# Antibody Fv variants against the KH domain of ribosomal protein uS3

## The starting design

The starting design is an antibody Fv modelled against the KH type-2 domain of small ribosomal subunit protein uS3 from Protochlamydia amoebophila. All structures and binding effects described here are computed, and none has been measured in a laboratory.

Target sequence: IRAYLLKKPALVGVSAIKIKRMSGKVEVTIVTARPGLVIGKKGAEIDVLKGELSKLTGKEVWVAVEEVK

Starting design: VH: EVQLVQSGAEVKKPGSSVKVSCKASGYSFSNNVFSWVRQAPGQGLEWMGVILPILDVANYAQKFQGRVTITADESTSTAYMELSSLRSEDTAVYYCARGFFLGILSIYYWGQGTLVTVSS VL: NFMLTQPHSVSESPGKTVTISCTRSSGSIDDSYVQWYQQRPGSAPTTVIYEGNNRASGVPDRFSGSIDSSSNSASLTISGLKTEDEADYYCQSYDSKELALVFGGGTKLTVL

Computed backbone of the complex, before any changes:
Amino acid sequence: IRAYLLKKPALVGVSAIKIKRMSGKVEVTIVTARPGLVIGKKGAEIDVLKGELSKLTGKEVWVAVEEVK
Amino acid sequence: EVQLVQSGAEVKKPGSSVKVSCKASGYSFSNNVFSWVRQAPGQGLEWMGVILPILDVANYAQKFQGRVTITADESTSTAYMELSSLRSEDTAVYYCARGFFLGILSIYYWGQGTLVTVSS
Amino acid sequence: NFMLTQPHSVSESPGKTVTISCTRSSGSIDDSYVQWYQQRPGSAPTTVIYEGNNRASGVPDRFSGSIDSSSNSASLTISGLKTEDEADYYCQSYDSKELALVFGGGTKLTVL
């Protein structure tokens, strides 16, 4: 599976993506062994993702990161 | 090994529609983001649109709005692109292209391409 | 909407270094990541550089990407040119307002 990661470490650790839809809001939970890589420096990677998802869905998007033990 | 395997070449008449499939393997389908990109003979790459299957949302290039529909079927790990009202200038190779959920609007892997020929 | 402009063709001798430019017409090149694709004749594109300067798996380290904010451009640099590098090269960024991918017009690299 690793051969196609394009050396993007955040993707290596993601085990699941959970979606919870609410009126006017979408909650996205990223389950990962490597939460620091997914969040990025000062949340930069998550903020970009949040902005893109909000624009595509037309809804407020909440993004959470959960660690896999 | 990640693979995107597209349906075979098609010959279509003007005014008809074409639906190209792209079967993905290698990773969970829910982590996928699929773009469709076409290339007319001797020309460059042209983006048509994207789908995020986990959110069931698609976005289309303005040029194709109203003529293109991009869908995905999680149970078969397959993305589809349907282009209607075909004209001769729609003759092109159509590529599906895969990104990951965290790499929205990026392309990491490409399908082999599907030639669609529109002839009168 | 913005455009990405690439030279139509570039050529250079084996062993030398070539740089392919990709200039953004409006807005800042720094607003979005730039990716680079290689396409050999009759083949599908393959990703060479993704999200700035990350090389795709299997891409030699003689390939590199860079950004020049002052000229509002990105560049693909290939050192130690080999005949196998002869291909078309495309840059790509995205329009964050339209959430749309934008491709450059492509550059034919000839290795003489």

Residues are numbered sequentially along each chain, not by an antibody numbering scheme.

CDR-H3 lies against a hydrophobic surface formed by the target's helices and strands. Heavy-chain F100 meets target L11, while heavy-chain F101 sits among target I17, V28, L49 and L53. Heavy-chain L102 reaches target A10, I30 and V38, and heavy-chain I104 rests on target L49 and L53. Alongside, CDR-H2 covers target I17, I19, R21 and L56. The light chain contacts target K8 through CDR-L2, and target E52, K55 and L56 through CDR-L3.

## Heavy-chain Y108 to V

This mutant changes Y to V at heavy-chain position 108, a CDR-H3 site with no consistent target contact. The predicted outcome is a loss of binding, and the starting design remains the running best. The mutant cannot be placed reliably on the target, so contacts do not explain the loss. The tyrosine may help support the loop.

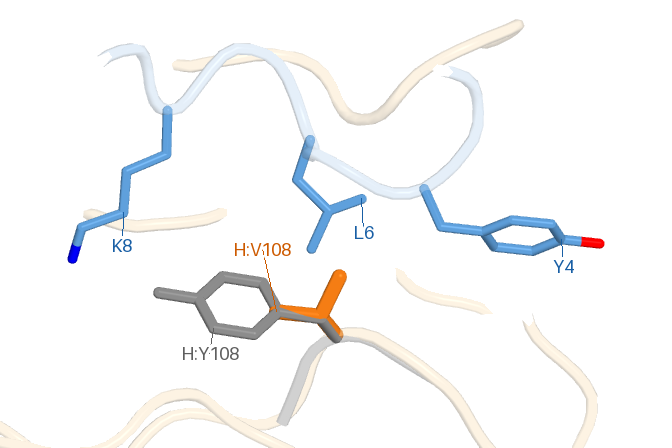
Heavy-chain Y108 to V is overlaid on the earlier pose, with the old side chain gray, the new one orange and target Y4, L6 and K8 blue. Dashes in these pictures mark polar contacts in a single prediction; a bond that most other predictions lack is treated as absent in the text.

## Heavy-chain F101 to L

The mutation is F to L at heavy-chain position 101, whose ring bridges target strand residues I17 and V28 and helix residues L49 and L53. The leucine form is predicted to grip the target less tightly and is set aside. Its binding position is uncertain, but leucine probably fills this pocket less completely than the phenyl ring.

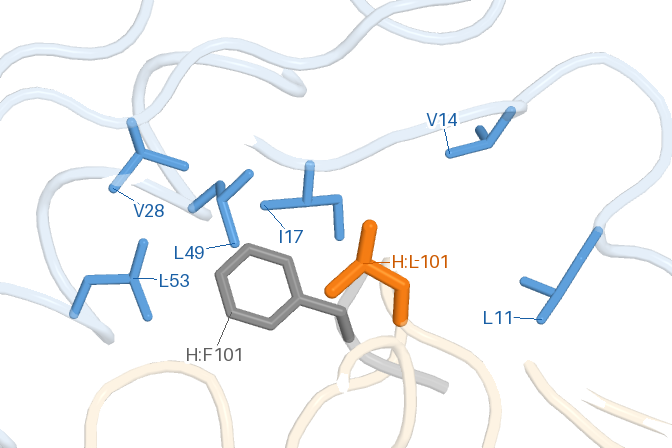
Heavy-chain F101 to L is shown with target L11, V14, I17, V28, L49 and L53.

## Heavy-chain L105 to F

Here the change is L to F at heavy-chain position 105 in CDR-H3, where leucine only grazes target E52. Bearing this substitution, the binder is expected to bind more strongly, and the mutant becomes the running best.

The new ring lies against target E52, the binder shifts on the target, and heavy-chain N31 gains contact with target I17. A flat ring may suit the methylene groups of the glutamate, although the repositioning could also contribute.

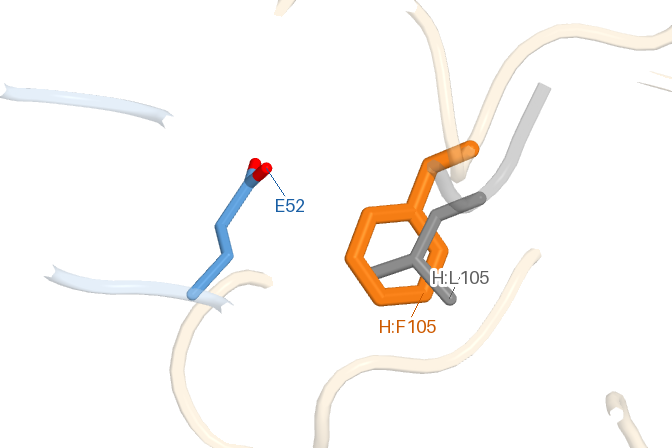
Heavy-chain L105 to F is shown with target E52.

## Heavy-chain F101 to H

This mutant carries F to H at heavy-chain position 101, replacing the ring held among target I17, V28, L49 and L53. For predicted binding, the mutation is very harmful, and phenylalanine stays. No dependable bound arrangement emerges. Histidine is smaller and polar, and burying its nitrogens among aliphatic side chains would likely leave them without hydrogen-bond partners.

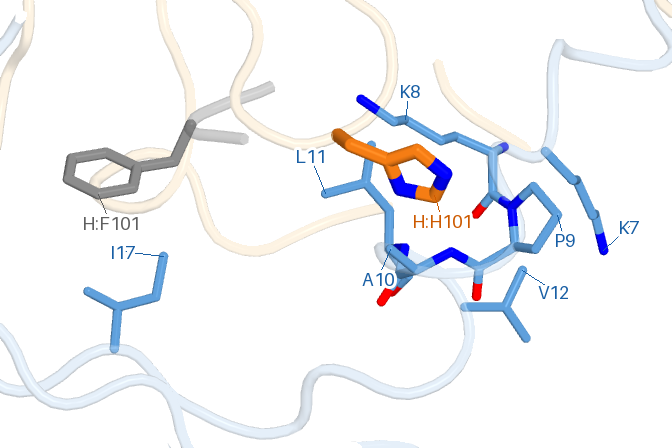
Heavy-chain F101 to H is overlaid on the earlier pose with target K7, K8, P9, A10, L11, V12 and I17.

## Light-chain S57 to M

The mutation is S to M at light-chain position 57 in CDR-L2, where serine brushes target loop residues Y4, L5 and L6. Against the target, the mutant is predicted to perform on par with the running best, and it is not kept. Methionine settles against target L5, and heavy-chain F105 picks up target L56. The added packing may be offset by the cost of ordering a long, flexible side chain.

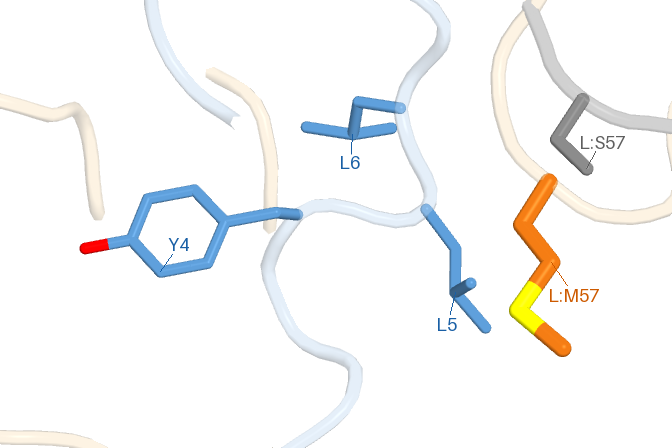
Light-chain S57 to M is shown with target Y4, L5 and L6.

## Light-chain S57 to G

The same serine, in light contact with target Y4, L5 and L6, now undergoes S to G at light-chain position 57. The computed outcome is a gain in binding, and the mutation joins heavy-chain F105 in the running best. Glycine only skims target Y4 and L5, so no new contact accounts for the gain. Its greater backbone freedom may let CDR-L2 sit more comfortably beside the target loop.

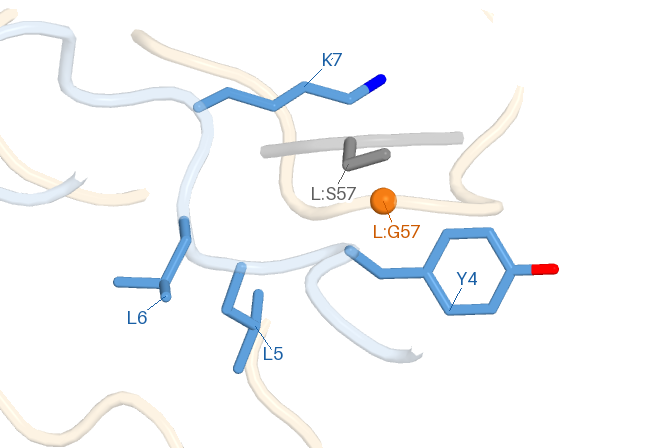
Light-chain S57 to G is shown with target Y4, L5, L6 and K7.

## Heavy-chain F105 to R

This mutant changes F to R at heavy-chain position 105, where the ring rests on target helix residue E52. The arginine form is modelled as gripping the target far less tightly and is dropped. Its placement is unresolved. Although arginine could in principle pair with glutamate, the result suggests that ring packing matters more here than opposite charge.

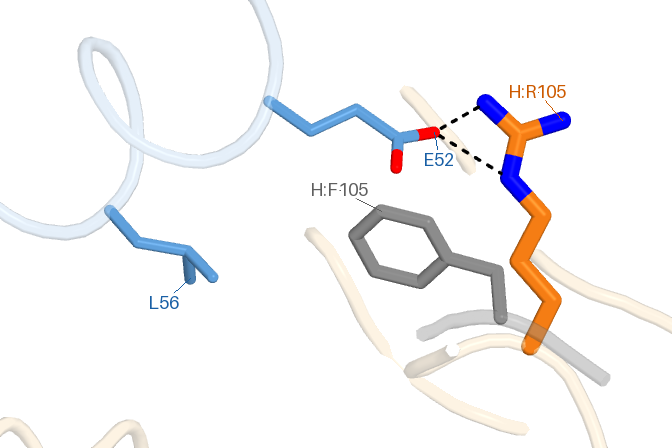
Heavy-chain F105 to R is shown with target E52 and L56.

## Heavy-chain F100 to L

The mutation is F to L at heavy-chain position 100, a CDR-H3 residue lying against target L11. With this substitution, the binder is predicted to bind much less strongly, so phenylalanine is retained. The modelled complex is too uncertain to assign contacts. Leucine keeps the hydrophobic character, which suggests that the ring's breadth is needed to cover target L11 or to brace the loop.

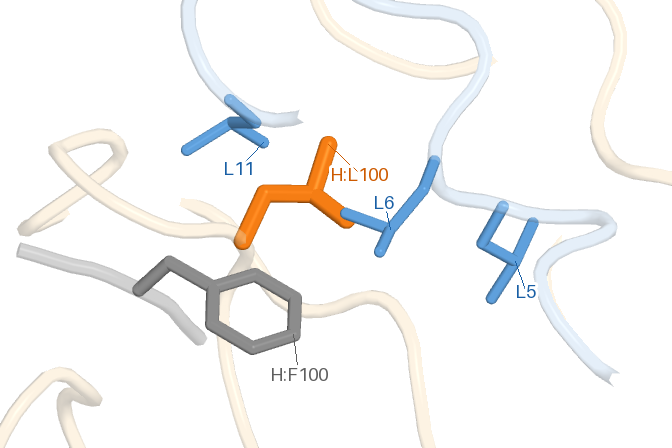
Heavy-chain F100 to L is overlaid on the earlier pose with target L5, L6 and L11.

## Heavy-chain F105 to I

Here the change is F to I at heavy-chain position 105, the ring beside target E52. For computed binding, the mutation is severely harmful, and the running best stands. No trustworthy placement is found. With leucine, arginine and isoleucine all ranking below phenylalanine, this site appears to favor a flat aromatic face over either charge or aliphatic bulk.

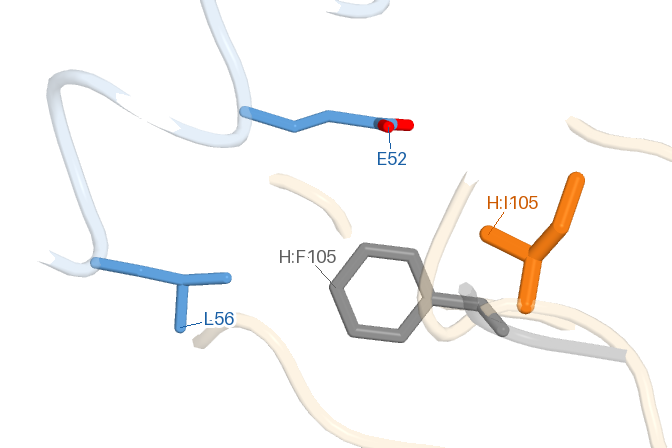
Heavy-chain F105 to I is overlaid on the earlier pose with target E52 and L56.

## Heavy-chain F101 to W

This mutant carries F to W at heavy-chain position 101, within the pocket lined by target I17, V28, L49 and L53. It is predicted to perform far worse than the running best and is discarded. How it would sit is unclear, but the indole is plausibly too large. Together with the leucine and histidine results, this suggests a pocket closely matched to phenylalanine in size, shape and polarity.

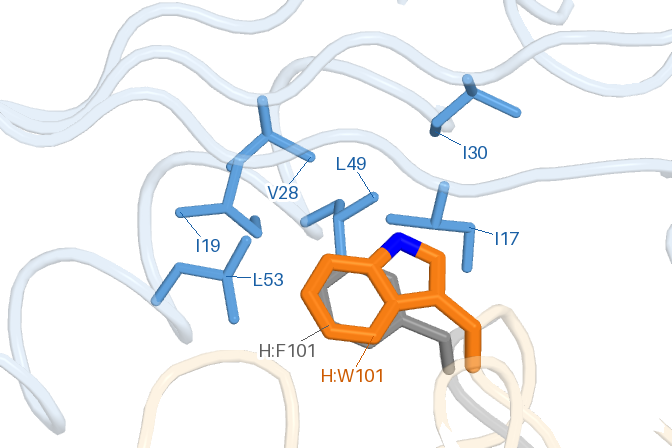
Heavy-chain F101 to W is shown with target I17, I19, V28, I30, L49 and L53.

## Heavy-chain Y27 to M

The mutation is Y to M at heavy-chain position 27 in CDR-H1, where tyrosine makes marginal contact with target L6. The predicted result is a loss of binding, and tyrosine stays. Methionine holds no lasting contact with the target. So little contact is lost that the cause may be indirect, such as weaker support for CDR-H1.

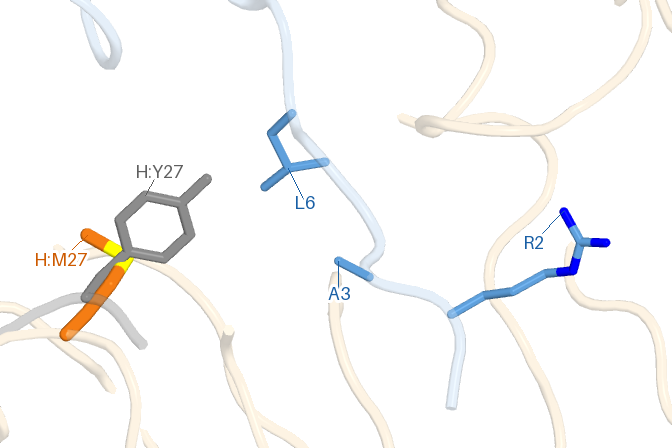
Heavy-chain Y27 to M is shown with target R2, A3 and L6.

## Heavy-chain G103 to R

This mutant changes G to R at heavy-chain position 103, a CDR-H3 site without a stable target contact. The arginine form is expected to grip the target more tightly and becomes the running best.

Arginine forms a salt bridge with target E45 and lies along target L11, though it also approaches the positive charge of target K8. Neighboring heavy-chain L102 gives up target A10 and gains packing against target V14 and I30. The ion pair and added nonpolar contact probably outweigh the repulsion.

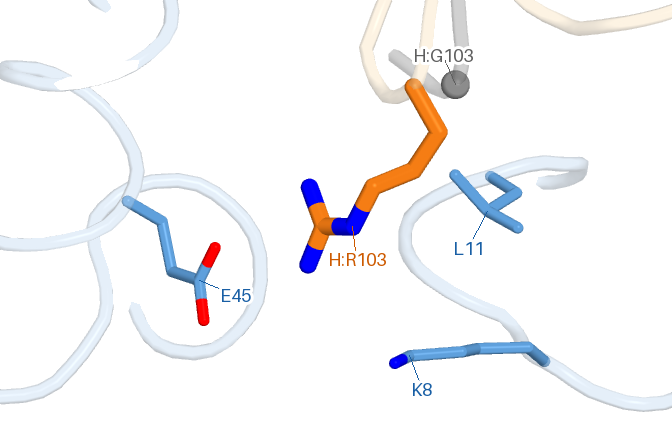
Heavy-chain G103 to R is shown with target K8, L11 and E45.

## Heavy-chain N31 to E

The mutation is N to E at heavy-chain position 31 in CDR-H1, where asparagine hydrogen-bonds to the backbone of target V14 and contacts target I17. Bearing glutamate, the binder is predicted to bind less strongly, and the mutation is not carried forward.

Glutamate still touches target I17, but its hydrogen bond moves to that residue's backbone. Heavy-chain I104 gains target L49 and L53, and light-chain Y50 hydrogen-bonds to the backbone of target K8. However, heavy-chain F101, L102 and R103 lose their packing against target L49, V14 and L11, respectively. These central CDR-H3 contacts may be worth more than their replacements.

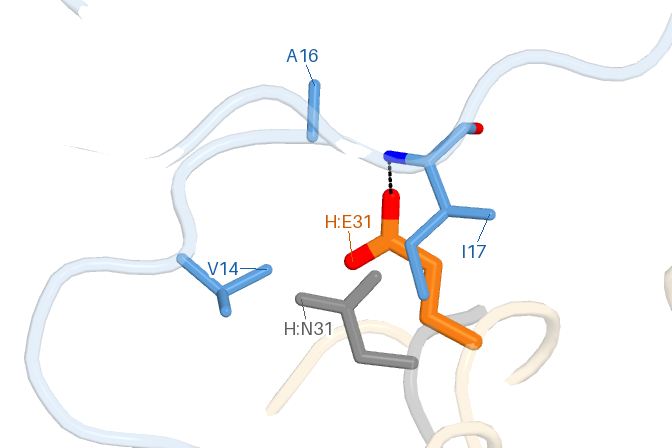
Heavy-chain N31 to E is shown with target V14, A16 and I17.

## Heavy-chain L55 to F

Here the change is L to F at heavy-chain position 55 in CDR-H2. Leucine rests on target strand residue I19 and makes a backbone hydrogen bond to target R21. For modelled binding, the mutation is harmful, so leucine remains.

The ring reaches target I19, V26, L53 and T57, and heavy-chain I104 gains target L49, but the bond to target R21 disappears. Accommodating a ring may push the loop off the strand, a cost that wider packing does not repay.

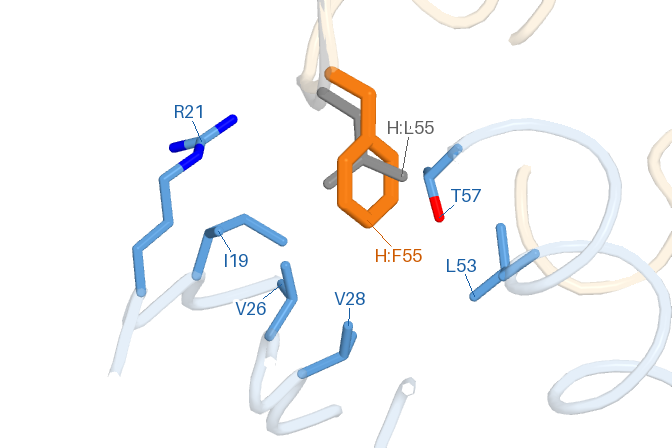
Heavy-chain L55 to F is shown with target I19, R21, V26, V28, L53 and T57.

## Heavy-chain L55 to Y

This mutant carries L to Y at heavy-chain position 55, again replacing the leucine that engages target I19 and R21. It is predicted to perform far worse than the running best and is not kept. No reliable bound geometry results. Tyrosine probably shares the bulk problem of phenylalanine while also bringing a hydroxyl into largely nonpolar surroundings.

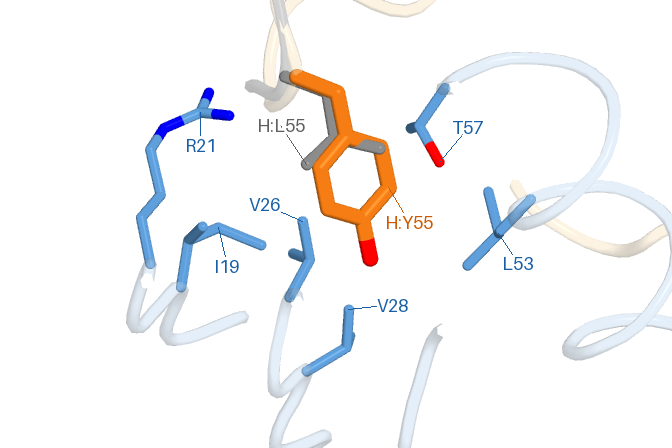
Heavy-chain L55 to Y is overlaid on the earlier pose with target I19, R21, V26, V28, L53 and T57.

## The final design

The overall best combines L to F at heavy-chain position 105, S to G at light-chain position 57 and G to R at heavy-chain position 103. Its predicted binding is far better than that of the start, and its interface is modelled with moderate confidence.

Final design: VH: EVQLVQSGAEVKKPGSSVKVSCKASGYSFSNNVFSWVRQAPGQGLEWMGVILPILDVANYAQKFQGRVTITADESTSTAYMELSSLRSEDTAVYYCARGFFLRIFSIYYWGQGTLVTVSS VL: NFMLTQPHSVSESPGKTVTISCTRSSGSIDDSYVQWYQQRPGSAPTTVIYEGNNRAGGVPDRFSGSIDSSSNSASLTISGLKTEDEADYYCQSYDSKELALVFGGGTKLTVL

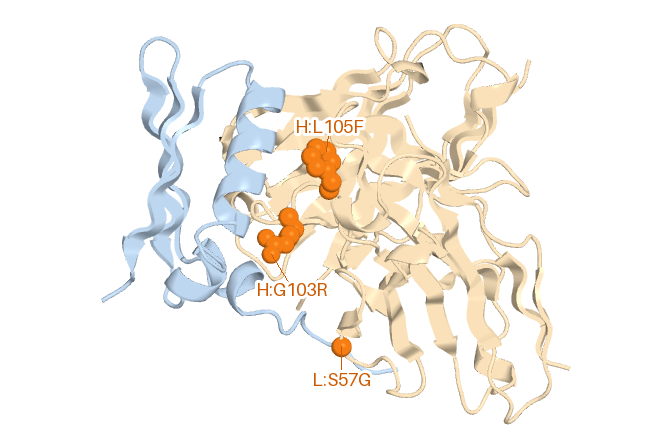
The whole final complex is shown with the target pale blue, the binder pale orange and the side chains that differ from the start as orange spheres.

## What the target wants from a binder

The predictions favor a largely hydrophobic CDR-H3 with phenylalanine at heavy-chain positions 100, 101 and 105. These rings respectively cover target L6 and L11, fill the pocket of target I17, V28, L49 and L53, and lie against target E52. Arginine is favored at heavy-chain position 103, where it can reach both target L11 and E45.

Around this core, the predictions favor heavy-chain N31 and L55, which combine packing with hydrogen bonds involving backbone, and glycine at light-chain position 57. They also favor keeping heavy-chain Y27 and Y108. In the final model, the former contacts target V12 and the latter target L6 and L11.

The changes to avoid, by these predictions, are aliphatic replacements for the three phenylalanines, histidine or tryptophan at heavy-chain position 101, arginine at 105, glutamate at 31 and aromatic rings at 55. Extra contacts alone do not ensure better predicted binding, particularly when they displace existing packing or a backbone hydrogen bond.